Client: My target is a bacterial acylphosphatase. Which site are we considering?

Consultant: A helical patch, with neighbouring loops and strand residues.

Client: Here is the target: MENERSGDGSKAGRGWRVEGRVQGVGFRWFVQEKATRLGLAGWVRNEADGSVRVEARGSPEAMARLEEALAVGPPSAEVRGVKEVPSRPVEEGEGFEIRHQGASR

My starting minibinder is: SKKELREGVDKFGDEYLKVRAKGGEKERNEALKLVKRLRKMARKMKLKEVDELLKKLEEIVKKGESREEFYKYFFKVFELLR

Computed backbone of the complex, before any changes:
Amino acid sequence: MENERSGDGSKAGRGWRVEGRVQGVGFRWFVQEKATRLGLAGWVRNEADGSVRVEARGSPEAMARLEEALAVGPPSAEVRGVKEVPSRPVEEGEGFEIRHQGASR
Amino acid sequence: SKKELREGVDKFGDEYLKVRAKGGEKERNEALKLVKRLRKMARKMKLKEVDELLKKLEEIVKKGESREEFYKYFFKVFELLR
Repeated sequence: MENERSGDGSKAGRGWRVEGRVQGVGFRWFVQEKATRLGLAGWVRNEADGSVRVEARGSPEAMARLEEALAVGPPSAEVRGVKEVPSRPVEEGEGFEIRHQGASR
Repeated sequence: SKKELREGVDKFGDEYLKVRAKGGEKERNEALKLVKRLRKMARKMKLKEVDELLKKLEEIVKKGESREEFYKYFFKVFELLR
């Protein structure tokens, strides 16, 4: 059942929820910097519950390195957990952007 | 308050991204306007180290120095305002 699909994993997207003291500490900028250097596309956003949500698309190696960076965070952050979550569709785009917390319902 | 200053610094980051993306005089002037306000807030609150870091960030925006140099000081501001 684990037979490969035609896709190489390099194009698969991954999503994460970062928990802890992670907002108001420059976390979104930290993520954008790391993701951009790794060649990843996607986005990062503050969530209303205090967590930071990250979506990335790119090579599996780059996404694994991003996940490692999320667990560390910028110096002022206190990361208590990084949970992988179902990836959401990402509109076509080549960059990694910072999204504002929207008026979510 | 520290919360207001943190939120302002976060917004300054947004303005810096606009400078990086477009690089125009208008974007630079808007970023400089905001950081000068943040520096006034820091001085009023007697947060001397925060003001000094914001001054370095202001100079980086004026000179168009690297993103790496900017983030070096940018993250330290948040650390001092935690």

Consultant: The structures and binding changes all come from a model's assessment of each variant, not from measurement. Each candidate is built on, and compared with, the best design so far, called the reference.

Client: What about L17I in the binder's first helix, with E79I in its fourth?

Consultant: The start has no reliable placement, so its contacts are unknown. The pair is predicted to be harmless, but no help. I17 meets target W29 and I79 meets target P75, yet neither edit is kept.

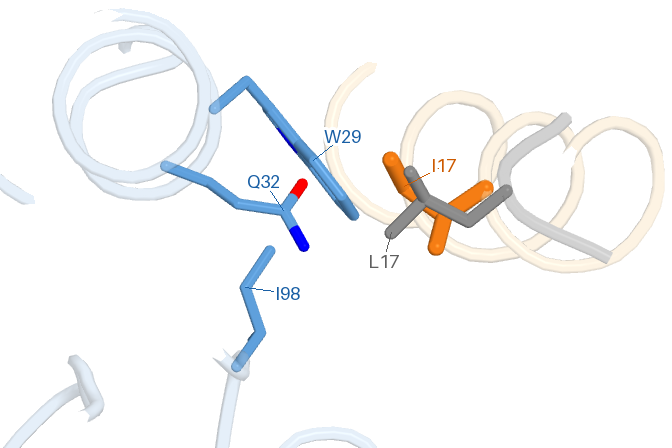
L17I near target W29, Q32 and I98, with the old side chain gray, the new orange and target residues blue. Throughout, dashed lines are the polar contacts of just the one model drawn; the text follows the consensus of the predictions, so the two can differ.

Client: And R67I in helix four, with R82E at the tail?

Consultant: Neither arginine has known partners. Predicted binding is about the same, and the placement stays uncertain.

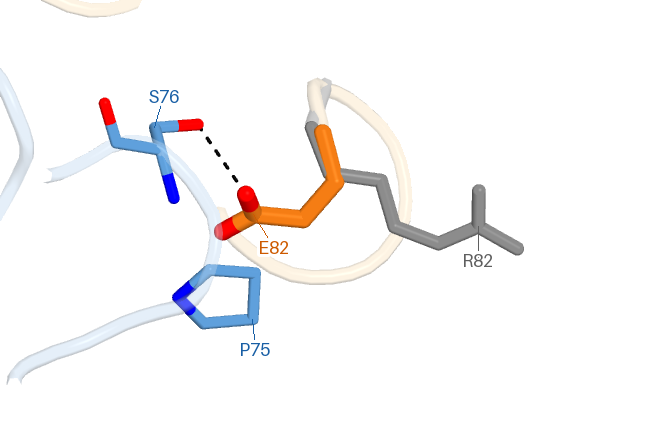
R82E near target P75 and S76, with the old binder overlaid on the new pose.

Client: What does R67Q do?

Consultant: It removes a charge whose contacts are unknown. The predicted effect is neutral, with no dependable docking.

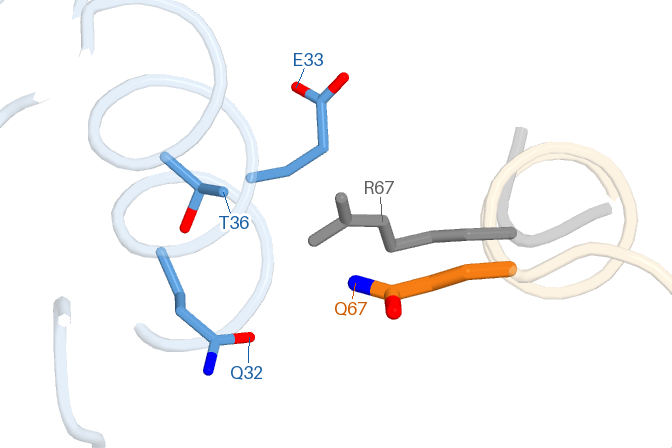
R67Q near target Q32, E33 and T36.

Client: And R67K?

Consultant: Lysine keeps that unplaced arginine's charge. It is predicted to be harmless, but leaves the pose unresolved.

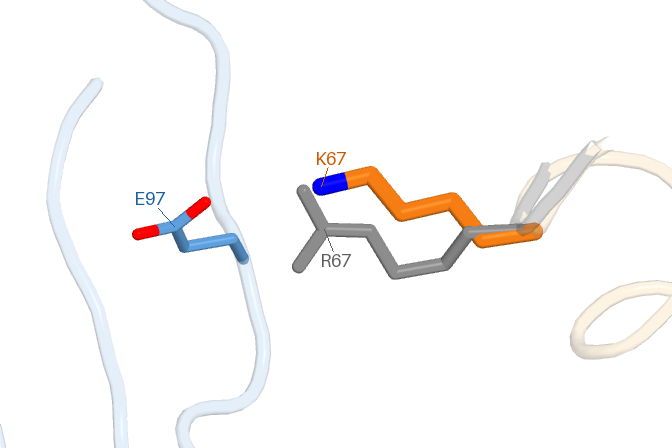
R67K near target E97, with the old binder overlaid on the new pose.

Client: How about G13F, in helix one?

Consultant: A bulky ring replaces a glycine with no known partners. The candidate is predicted to bind worse. Its placement is too uncertain to show why.

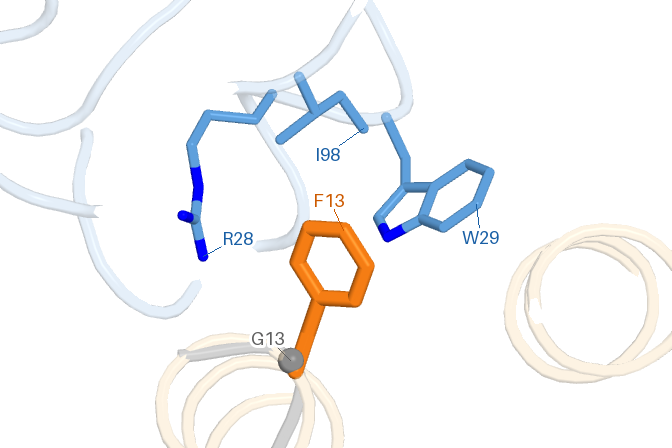
G13F near target R28, W29 and I98, with the old binder overlaid on the new pose.

Client: Suppose R67Q comes with E68K?

Consultant: That adds a charge reversal next door, where contacts are equally unknown. The candidate is about as likely to bind, by the model, and still lacks a clear placement. The start remains the reference.

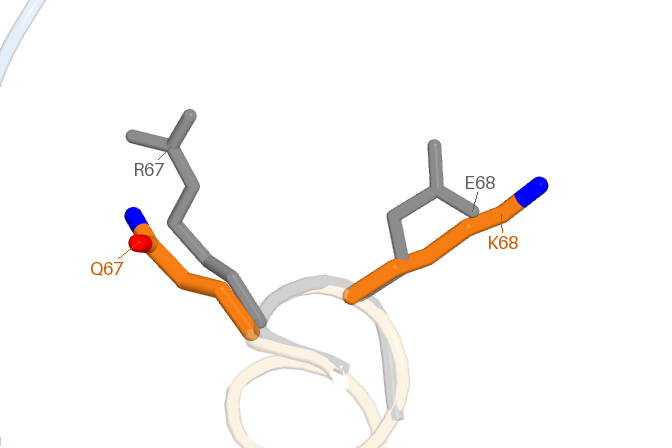
R67Q and E68K, with the old binder overlaid on the new pose and no target residue near enough to draw.

Client: And A21E, in helix one?

Consultant: A21 has no assignable partners. The edit is predicted to boost binding greatly, and this candidate becomes the reference. E21 makes no lasting contact with the target, so its contacts do not explain the gain.

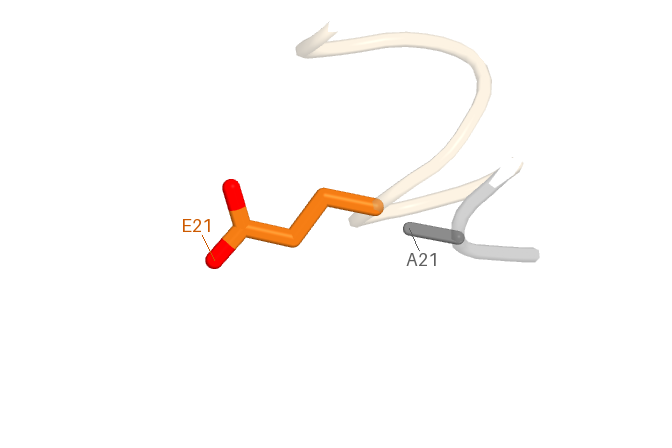
A21E, with no target residue near enough to draw.

Client: What about L17W with Y71R, in helix four?

Consultant: In the reference, L17 lies against target W29 and I98, and Y71 against W29. The pair is predicted to bind far better and joins E21 in the new reference. W17 spans target W29, Q32 and E33, while R71 forms a salt bridge with E33. Binder R67 loses a hydrogen bond to target Q32. The broader ring and the charge pairing probably outweigh that loss, though neither edit can be credited alone.

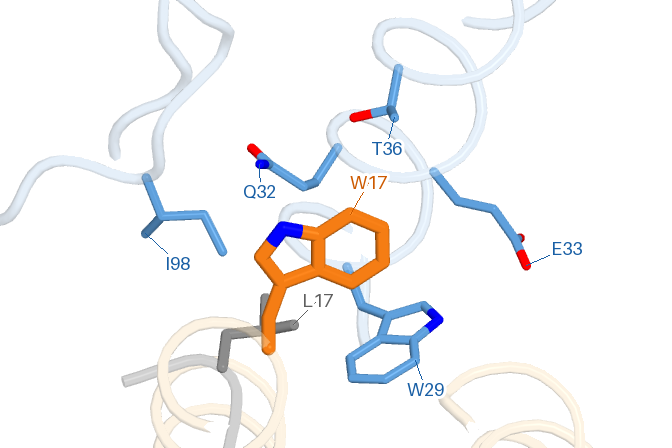
L17W near target W29, Q32, E33, T36 and I98.

Client: And R6T with E7R, early in helix one?

Consultant: R6 rests on target G24, while E7 has no regular partner. The predicted effect is negative. T6 still reaches G24 and R7 finds no steady partner, so the contacts leave the decline unexplained.

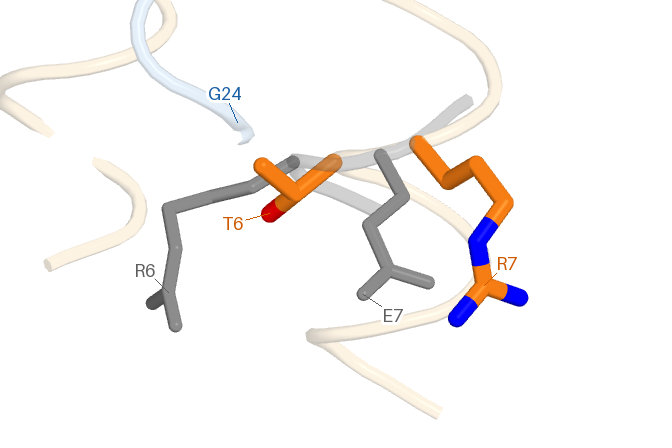
R6T and E7R, with target G24.

Client: What of Y16K in helix one, with F74H in helix four?

Consultant: Y16 only grazes target W29, whereas F74 sits against G26 and W29. The candidate is far less likely to bind, by the model, and loses its reliable placement. Trading two aromatics for more polar side chains may weaken the packing around W29, but either edit could be responsible.

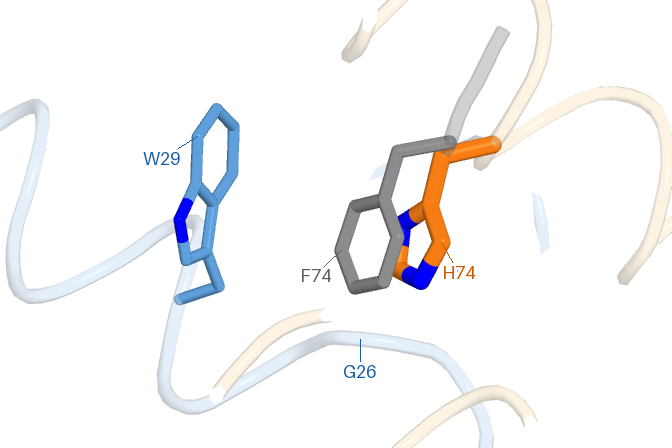
F74H near target G26 and W29.

Client: And D10Y, in helix one?

Consultant: D10 touches target G24, hydrogen-bonds to the backbone of G24 and G26, and forms a salt bridge with R28. The edit is predicted to be very harmful, leaving no dependable pose. A short carboxylate can accept backbone hydrogen bonds while pairing with arginine, and bulky, neutral tyrosine probably cannot take over those roles.

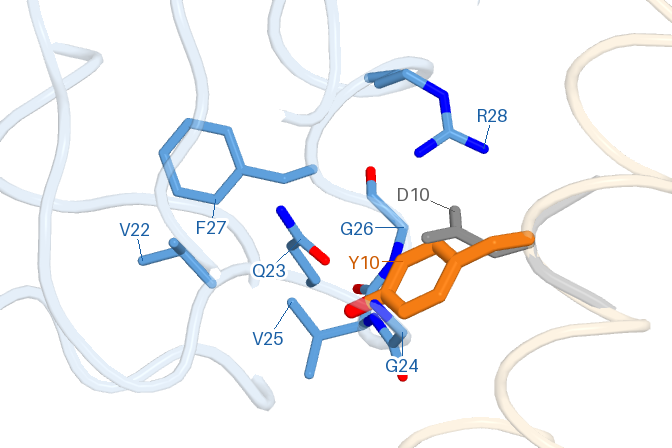
D10Y overlaid on the earlier design's pose, near target residues including G24, G26 and R28.

Client: What does R67Q do in this reference?

Consultant: Here R67 leans on target W29. The edit is predicted to diminish binding sharply. Q67 still touches W29 and adds a hydrogen bond to target Q32, and binder R71 now meets W29 too, so the contacts give no clear reason. Arginine's charge or reach may matter. An edit that looks neutral in an unplaced design can count once an interface forms.

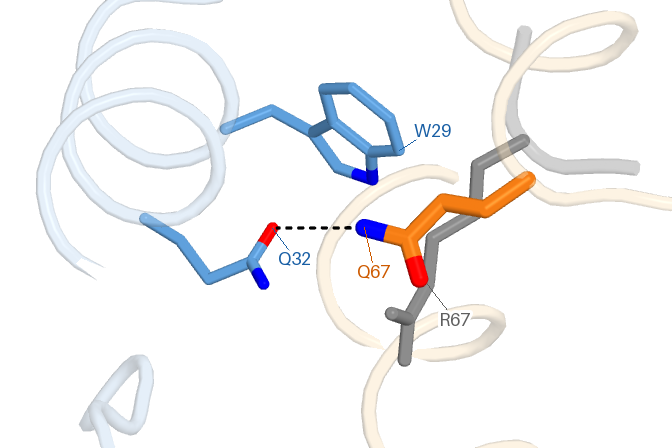
R67Q near target W29 and Q32.

Client: How about F78M, in helix four?

Consultant: F78 covers target G24, V25 and G26. The candidate is predicted to bind far worse. M78 keeps only V25, and contacts shift elsewhere: binder G13 gains a backbone hydrogen bond to target W29, while binder F75 loses target P75. Glycines leave the backbone exposed, and a flat ring probably covers it better than flexible methionine.

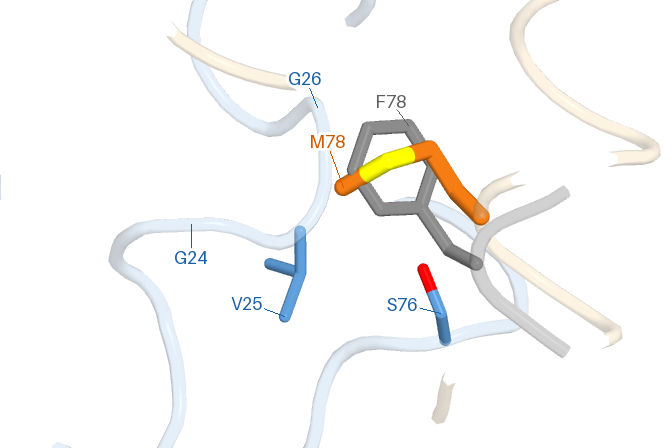
F78M near target G24, V25, G26 and S76.

Client: And R6T with W17L?

Consultant: R6 meets target G24, and W17 meets W29, Q32 and E33. The predicted effect is strongly negative. T6 hardly reaches G24, while L17 keeps W29 and Q32 but exchanges E33 for I98. Both smaller side chains may fit less closely, though their shares cannot be separated.

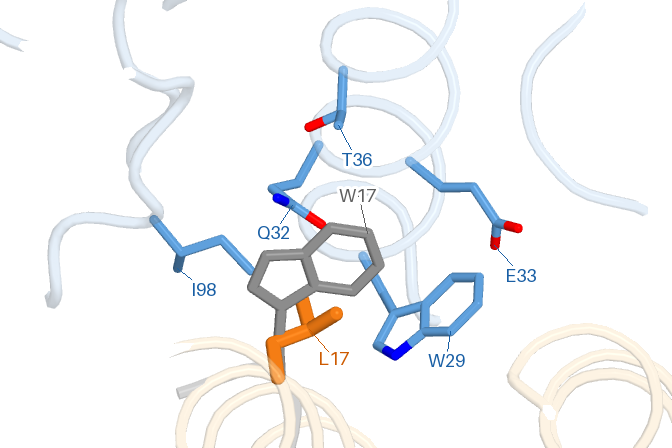
W17L near target W29, Q32, E33, T36 and I98.

Client: What about F75L, in helix four?

Consultant: F75 nestles among target G26, W29, F30, P74 and P75. The edit is predicted to be very harmful. L75 retains only W29, and binder R6, D14 and W17 lose target G24, I98 and E33 respectively, despite some new contacts elsewhere. Leucine is hydrophobic too, but seems too small to bridge the target's helix and proline loop.

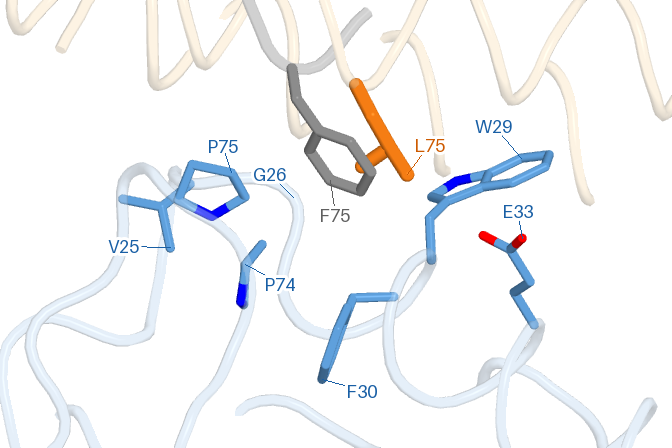
F75L near target residues including G26, W29, F30, P74 and P75.

Client: Suppose R67Q and F75L come together?

Consultant: R67 touches target W29, and F75 spans that same helix and loop. This candidate is far less likely to bind, by the model. Q67 keeps W29, and L75 reaches W29 and F30 but neither proline. Binder W17 gains a hydrogen bond to the backbone of target I98, which apparently cannot offset two individually unfavorable edits.

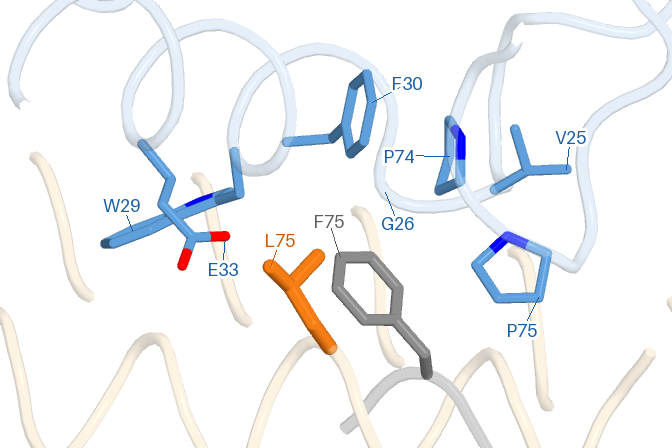
F75L near target residues including W29, F30, P74 and P75.

Client: And W17L with K62E, in helix three?

Consultant: W17 lies across target W29, Q32 and E33, while K62 has no consistent partner. The pair is predicted to bind worse. L17 loses E33, E62 makes no lasting contact, and binder R6 slips off target G24. Both candidates that restore leucine lose its E33 contact, suggesting that tryptophan's breadth matters, though neither isolates the edit.

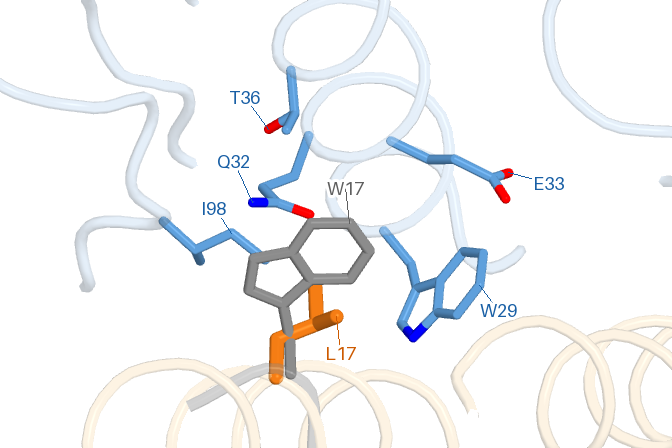
W17L near target W29, Q32, E33, T36 and I98.

Client: What about R6T with R67Q?

Consultant: These arginines touch target G24 and W29 respectively. The pair is predicted to diminish binding greatly. T6 only brushes G24, Q67 stays on W29, and the backbone hydrogen bond between binder E79 and target S76 disappears. R67Q alone carries a large predicted penalty, so the part R6T plays is unclear.

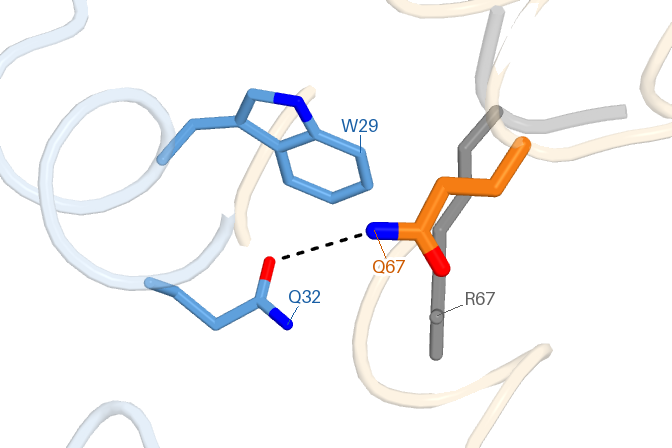
R67Q near target W29 and Q32.

Client: Which design comes out best overall?

Consultant: The one carrying A21E, L17W and Y71R. It is predicted to bind far better than the start, with a confidently modelled interface.

Its sequence is: SKKELREGVDKFGDEYWKVREKGGEKERNEALKLVKRLRKMARKMKLKEVDELLKKLEEIVKKGESREEFRKYFFKVFELLR

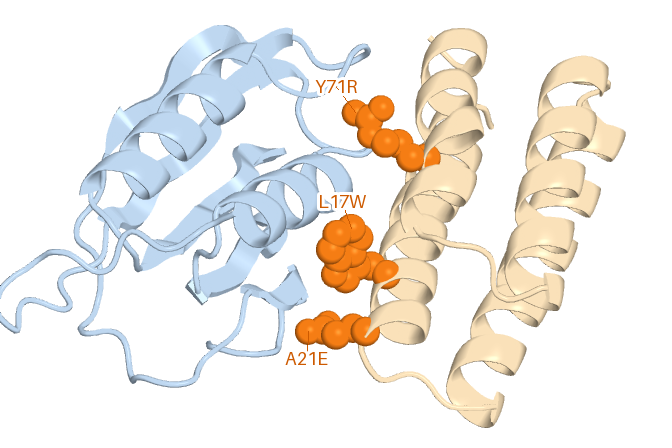
The final complex, with the target pale blue, the binder pale orange and the side chains changed by L17W, A21E and Y71R as orange spheres.

Client: So what does this target want from a binder?

Consultant: The predictions favor aromatic packing flanked by charge pairs, from binder helices one and four. Binder W17, F70, F74 and F75 gather around target W29, with F75 also reaching F30 and the proline loop. Binder F78 covers target G24 to G26, and binder E79 meets target P75 and S76.

They also favor acidic side chains at binder positions 10 and 14, facing target R28, with D10 holding the glycine loop's backbone, and arginine at 71, facing target E33. Binder E21 and R67 are favored for reasons the contacts leave open, and R6 more tentatively, since it never changes alone.

By the model, the things to avoid are smaller or more polar replacements for the interface aromatics, a bulky neutral residue at 10, and glutamine at 67 once the interface forms.